Client: The target is an HMA domain-containing protein: MNKRVLVFKTSVNENREVEKLRPVLNGIISQNEKWNFDLEDCDNILRVESPELKAEHIREILSLNGFDCRELPD

The starting nanobody, numbered sequentially, is: QVQLVESGGGLVQPGGRLRLSCAASGFTSRLLSMQWYRQSPGTERELVAAIRLSDGTADYGDSVKGRFTISRDNAKTTVYLEMNSLKPEDTATYYCSAHDPSKIYWGRGTQVTVSS

Predicted complex (target, then binder):
């Protein structure tokens, strides 16, 4: 199965906020999958490498924790 | 249909301990993780703890680190929250949740009240 990278613009803009999300994000990925935030990017980018996870699921997780999240199509 | 059933809530004095359980059933897709959230009236729902079901890797919210422990049973269908050194601010409804690759599932919640 090919690796897929999901990319999102988010409202997460501090390391403290990333740490708030770390427990849930770590829980849903496997050991071979990754996530990271690029907070130096003006869009506060979240990247998720997973062949199985759905973009709408990631959006729901961020929303549940009080953050905006929109998949970047390009 | 996925069902999550929480139990173990109750009234406890400050400094006390409780153990919550959440049993999952009815899932047709592989569950990836389970979590505990909590919410008090007038506040946001707060992530308390999460566990990756495949290997038991646990993570915690800052407000409970060092006091709470999440764990799973061997069948990976029940998770537990051991709550120690309980404080009045831990008073909340505690909700279990679970994720498969596409959905979040929720339990009905169990009440924990910490009061003298």

Consultant: All structures and outcomes here are computed, and none is confirmed by experiment.

Client: The first round is Asp55Ser + Lys103Ala. In the binder, CDR2's Asp55 grazes target Gln31, and CDR3's Lys103 grazes target His57. What happens to binding strength?

Consultant: It is predicted to fall, so the starting design remains the incumbent. No reliable complex emerges, which such faint contacts do not explain.

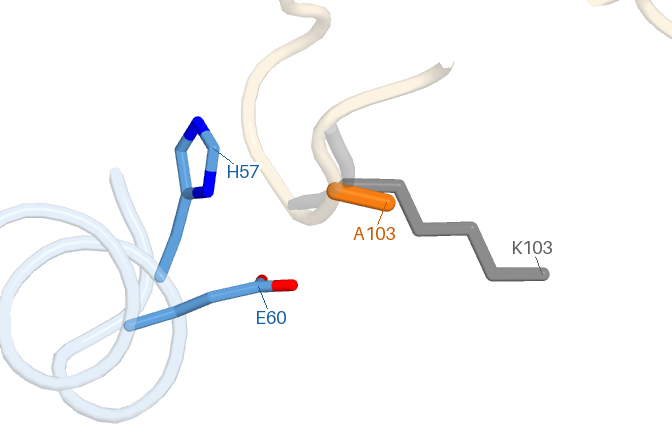
Lys103Ala near target His57 and Glu60, with the old side chain gray, the new one orange and target residues blue. Here and below, any dashes link polar atoms that lie close in one sampled model; the text follows the consensus of the predictions, so the two can differ.

Client: How does Ala58Ser + His99Gln affect complex formation? CDR2's Ala58 has no lasting contact; CDR3's His99 rests against target Ile28, His57 and Ile61, hydrogen-bonding to His57.

Consultant: It is predicted to be unaffected, and neither substitution is kept. Ser58 stays disengaged, while Gln99 reproduces histidine's contacts, suggesting that another similarly sized polar side chain can serve.

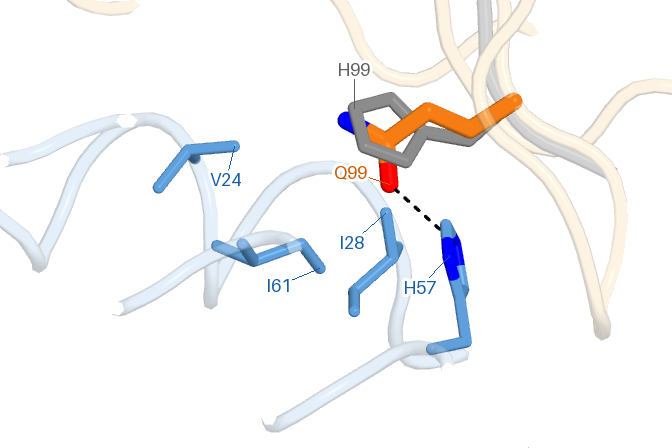
His99Gln with target Ile28, His57 and Ile61.

Client: Does Asp59Met + Ser102Asn help or hurt? CDR2's Asp59 touches target Pro23 and hydrogen-bonds to Asn26; CDR3's Ser102 leans on target Lys54.

Consultant: Neither, by prediction, so the incumbent stays. Met59 loses the hydrogen bond but lies against target Pro23, Asn26 and Gly27, while Asn102 only brushes Lys54 and His57. Gains and losses may cancel.

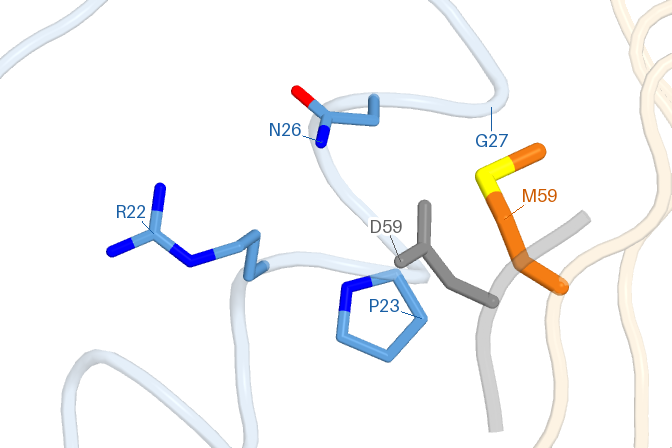
Asp59Met with target Pro23, Asn26 and Gly27.

Client: CDR1's Ser33 sits against Gly27 in a target helix. What does Ser33Thr do to binding strength?

Consultant: Predicted strength hardly moves, and serine stays. Threonine also reaches target Ile28, but binder Ala50 and Arg52 each lose a contact. One extra methyl group apparently offers little.

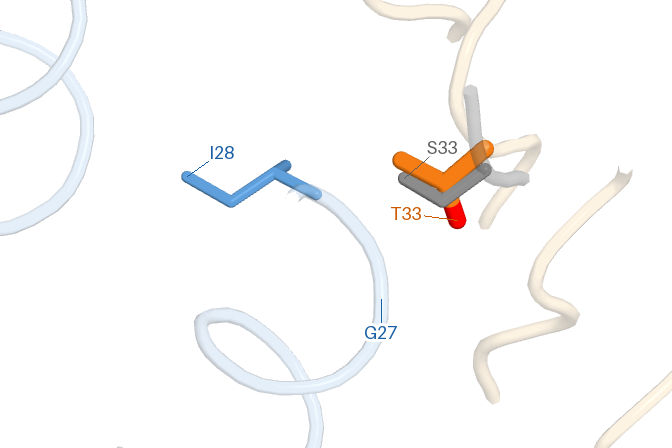
Ser33Thr with target Gly27 and Ile28.

Client: Its neighbour Leu32 touches target Ile28. Does Leu32Tyr favour complex formation?

Consultant: It is predicted to disfavour it and is dropped. There is no dependable binding arrangement to inspect, but a rigid aromatic ring may fit poorly here.

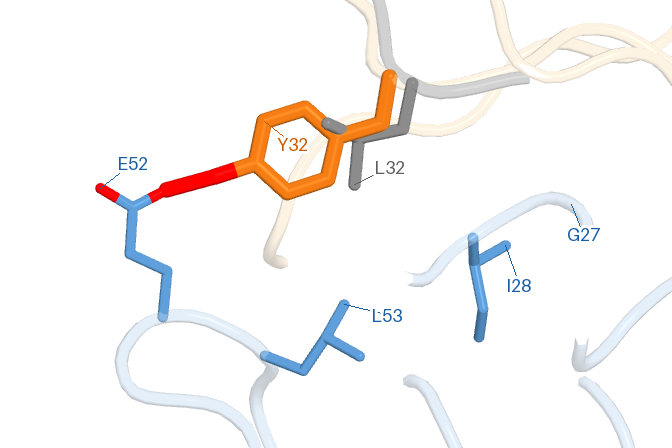
Leu32Tyr with target Ile28, Glu52 and Leu53.

Client: CDR2's Arg52 touches target Gly27 and hydrogen-bonds to the backbone of Asn26 and Ile29. Is Arg52Ile helpful or harmful?

Consultant: Harmful in the prediction, so arginine stays. The binder finds no convincing placement, plausibly because isoleucine's side chain cannot donate hydrogen bonds.

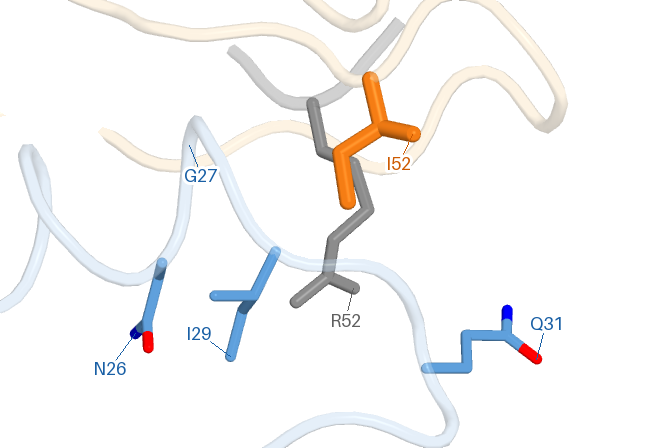
Arg52Ile with target Asn26, Gly27 and Ile29.

Client: In CDR1, Arg30 forms a salt bridge with target Glu52, and Leu32 touches target Ile28. How does Arg30Lys + Leu32Arg affect binding strength?

Consultant: Predicted strength rises, making this the incumbent. Lys30 has no persistent contact. Arg32 still rests on target Ile28, hydrogen-bonds to its backbone, and forms salt bridges with Glu33 and Glu52. Its greasy stem and charged tip seem suited to this mixed surface, though the two substitutions are not separated.

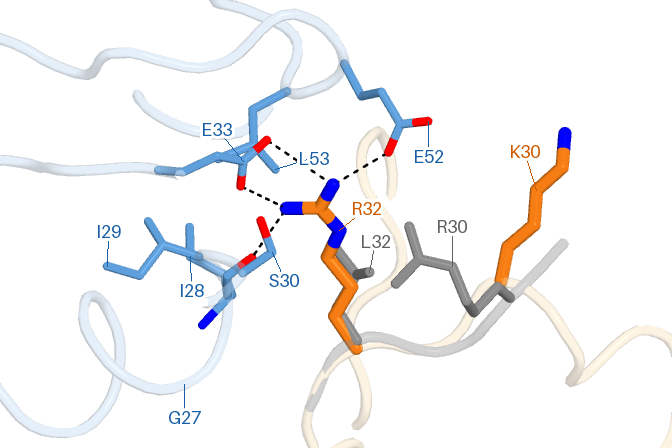
Arg30Lys + Leu32Arg with target Ile28, Glu33 and Glu52.

Client: Binder Arg52 still bonds to the target backbone at Asn26 and Ile29. What is the outlook for the complex with Arg52Gln?

Consultant: Formation is predicted to be less favourable, so the incumbent stands. Gln52 touches target Gly27 but makes neither bond. Polarity alone seems insufficient; arginine's reach and multiple donors probably matter.

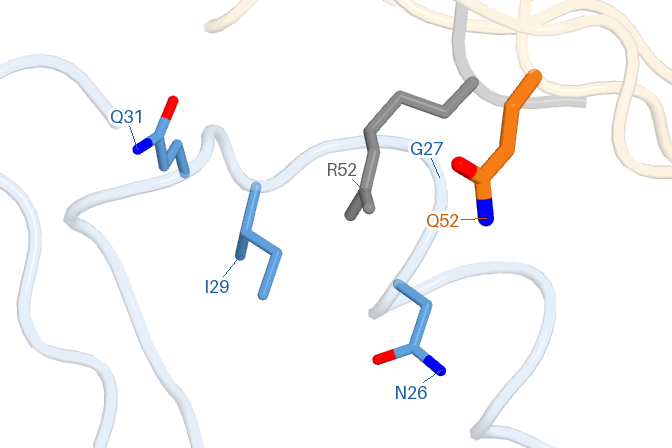
Arg52Gln with target Asn26, Gly27 and Ile29.

Client: Binder Lys103 just skims target His57. Does Lys103Ala alone help or hurt?

Consultant: Neither is predicted, and lysine stays. Alanine skims His57 too. This hints that Asp55Ser caused the first round's loss, although the background differs.

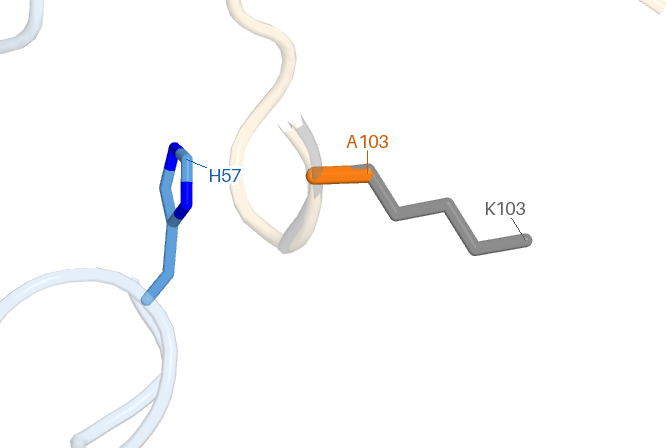
Lys103Ala beside target His57.

Client: CDR3's Pro101 lies against target Glu52 and Leu53, and its backbone hydrogen-bonds to that of Lys54. How does binding strength respond to Pro101Arg?

Consultant: It is computed to be about the same, so proline remains. Arginine preserves those contacts, and a backbone bond needs no particular side chain. Its positive charge near target Lys54 may offset small gains elsewhere.

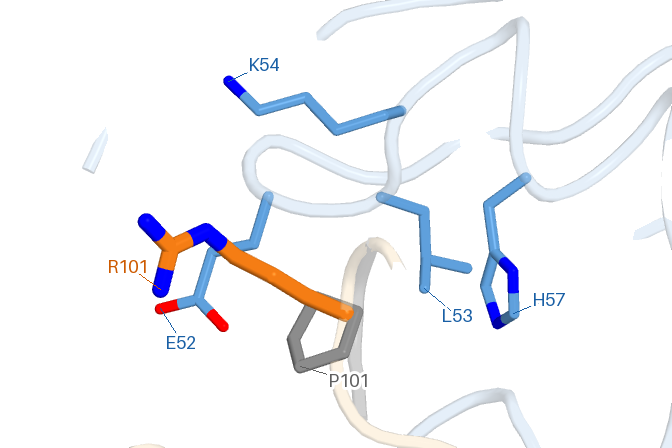
Pro101Arg with target Glu52, Leu53 and Lys54.

Client: Binder Ser33 still touches target Gly27. How does Ser33Tyr bear on complex formation?

Consultant: Formation is predicted to be strongly favoured, and this becomes the incumbent. Tyr33 covers target Val24, Gly27 and Ile28 and hydrogen-bonds to Pro23's backbone. Glycine has no side chain, which probably leaves room for the ring to lie along the helix. Binder Pro101 also gains a backbone hydrogen bond to target His57.

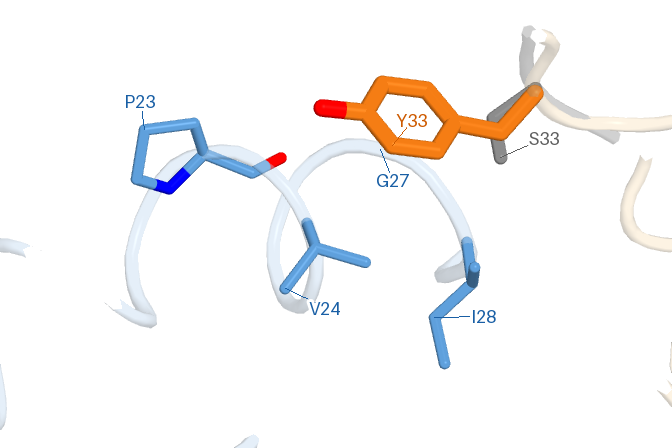
Ser33Tyr with target Pro23, Val24, Gly27 and Ile28.

Client: Does Arg32Met + Gln35Ser help or hurt? Binder Arg32 engages target Ile28, Glu33 and Glu52; Gln35, also in CDR1, grazes target Val24.

Consultant: It is predicted to hurt badly and is discarded, with no trustworthy complex. Methionine cannot form salt bridges, a likely cause, though Gln35Ser may contribute.

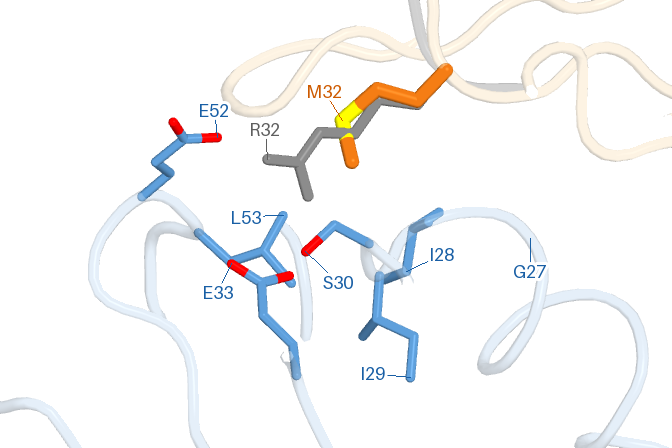
Arg32Met with target Ile28, Glu33 and Glu52.

Client: Binder Tyr33 spans the target helix from Pro23 to Ile28. What does Tyr33Trp mean for binding strength?

Consultant: A steep predicted drop, so tyrosine stays. No credible docking emerges. Tryptophan lacks the hydroxyl, and its double ring may be too broad.

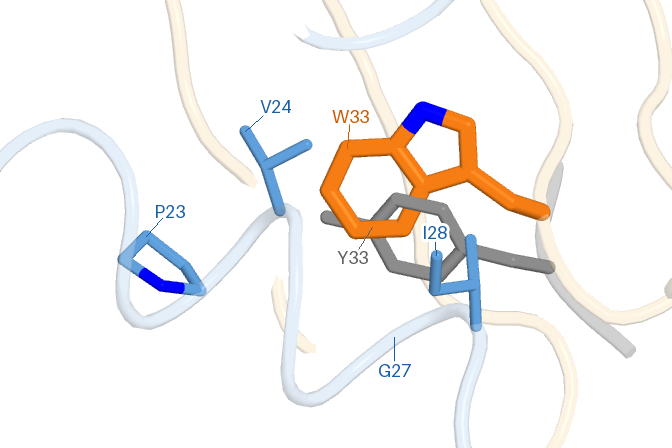
Tyr33Trp with target Pro23, Val24, Gly27 and Ile28.

Client: And complex formation with Arg32Ser + Pro101Ala? Binder Arg32 bridges target Glu33 and Glu52, while Pro101 contacts the target's Glu52 to Lys54 loop and His57.

Consultant: It is predicted to be heavily disfavoured, and both are dropped. The binder has no well-defined placement. Serine lacks arginine's reach and charge, and alanine may loosen CDR3; their effects cannot be disentangled.

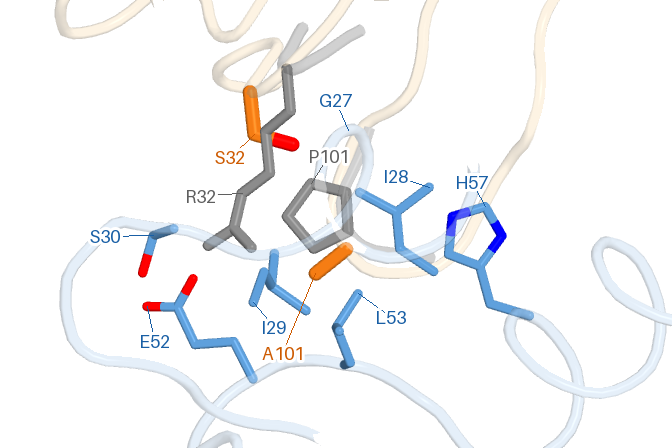
Arg32Ser + Pro101Ala with target Ile28, Glu52, Leu53 and His57.

Client: Is Arg32Lys + Tyr33Thr a help or a hindrance? Binder Arg32 holds both target glutamates and Ile28; Tyr33 covers the helix around Gly27.

Consultant: A major predicted hindrance, so the incumbent holds. Lys32 keeps both salt bridges but hydrogen-bonds to target Ser30 instead of Ile28's backbone. Thr33 touches target Gly27 and Ile28, losing Val24 and the Pro23 bond. Charge alone apparently cannot sustain this interface.

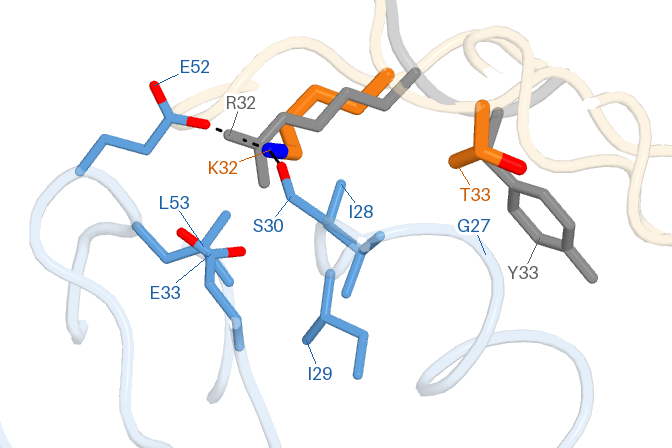
Arg32Lys + Tyr33Thr with target Gly27, Ile28, Ser30, Glu33 and Glu52.

Client: Arg32Leu + Tyr33Ser restores the starting residues at those same glutamate and helix contacts. What happens to binding strength?

Consultant: Predicted strength falls sharply, and the reversal is not kept. Leu32 touches only target Ile28, and Ser33 only Gly27 and Ile28. Both positions lose their polar bonds, and CDR3 sheds contacts too. Binder Lys30 remains, so it seems unable to account for the gains alone.

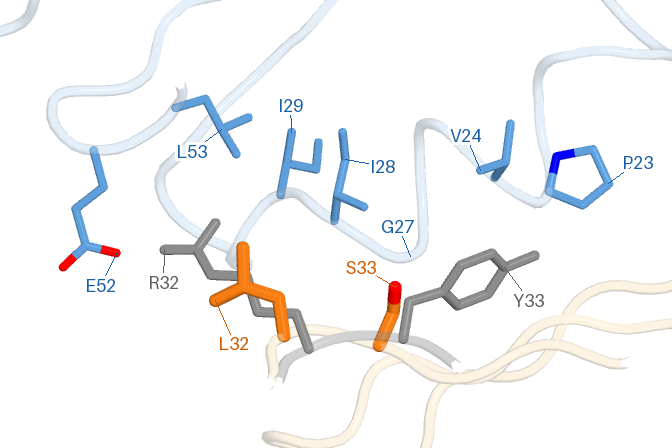
Arg32Leu + Tyr33Ser with target Pro23, Gly27, Ile28 and Glu52.

Client: Binder Pro101 lies along target Glu52, Leu53 and Lys54, while Ser102 brushes Lys54 and His57. How does the complex fare with Pro101Lys + Ser102Asp?

Consultant: Its formation is predicted to be far less favourable, with no reliable structure, so neither is adopted. Arg101 was tolerated earlier, so positive charge alone is an unconvincing explanation; the cause remains unclear.

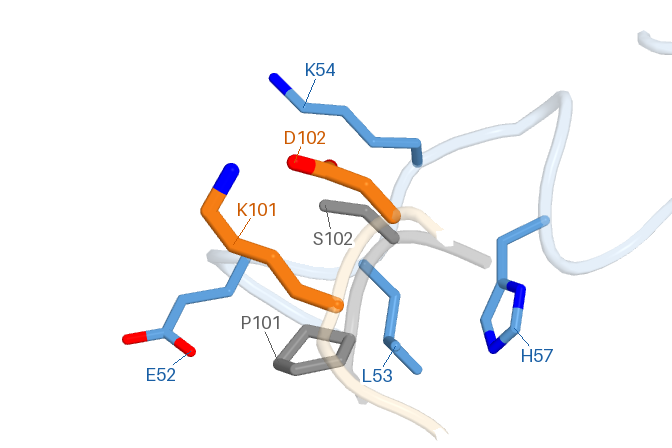
Pro101Lys + Ser102Asp with target Glu52, Leu53, Lys54 and His57.

Client: Which design is best overall?

Consultant: The one carrying Arg30Lys + Leu32Arg + Ser33Tyr. It is predicted to bind far better than the start, with moderate confidence in its modelled interface.

Its sequence is: QVQLVESGGGLVQPGGRLRLSCAASGFTSKLRYMQWYRQSPGTERELVAAIRLSDGTADYGDSVKGRFTISRDNAKTTVYLEMNSLKPEDTATYYCSAHDPSKIYWGRGTQVTVSS

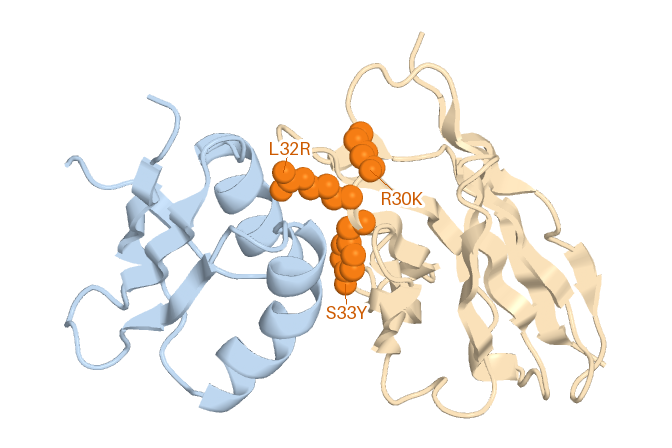
The final complex, with the target pale blue, the binder pale orange and side chains that differ from the start as orange spheres.

Client: What does this target want from a binder?

Consultant: The predictions favour three side chains around the target's Pro23 to Ile29 stretch. Tyrosine at binder position 33 covers Gly27 and bonds to the helix backbone. Arginine at 32 rests on Ile28 while reaching Glu33 and Glu52. Arginine at 52 supplies hydrogen bonds to the backbone of Asn26 and Ile29.

In CDR3, position 99 accepts histidine or glutamine against target His57, and the backbone at 100 and 101 bonds to target His57 and Lys54. Binder Ile104 covers target Glu60 and Ile61, while framework Tyr37 and Trp106 cover Leu64, although these three are never varied. Binder positions 58, 59 and 103 appear more forgiving.

The predictions argue against tryptophan or small residues at 33, uncharged residues at 32, shorter side chains at 52, and lysine at 101 paired with aspartate at 102. They favour side chains that both fit the surface and reach a polar partner.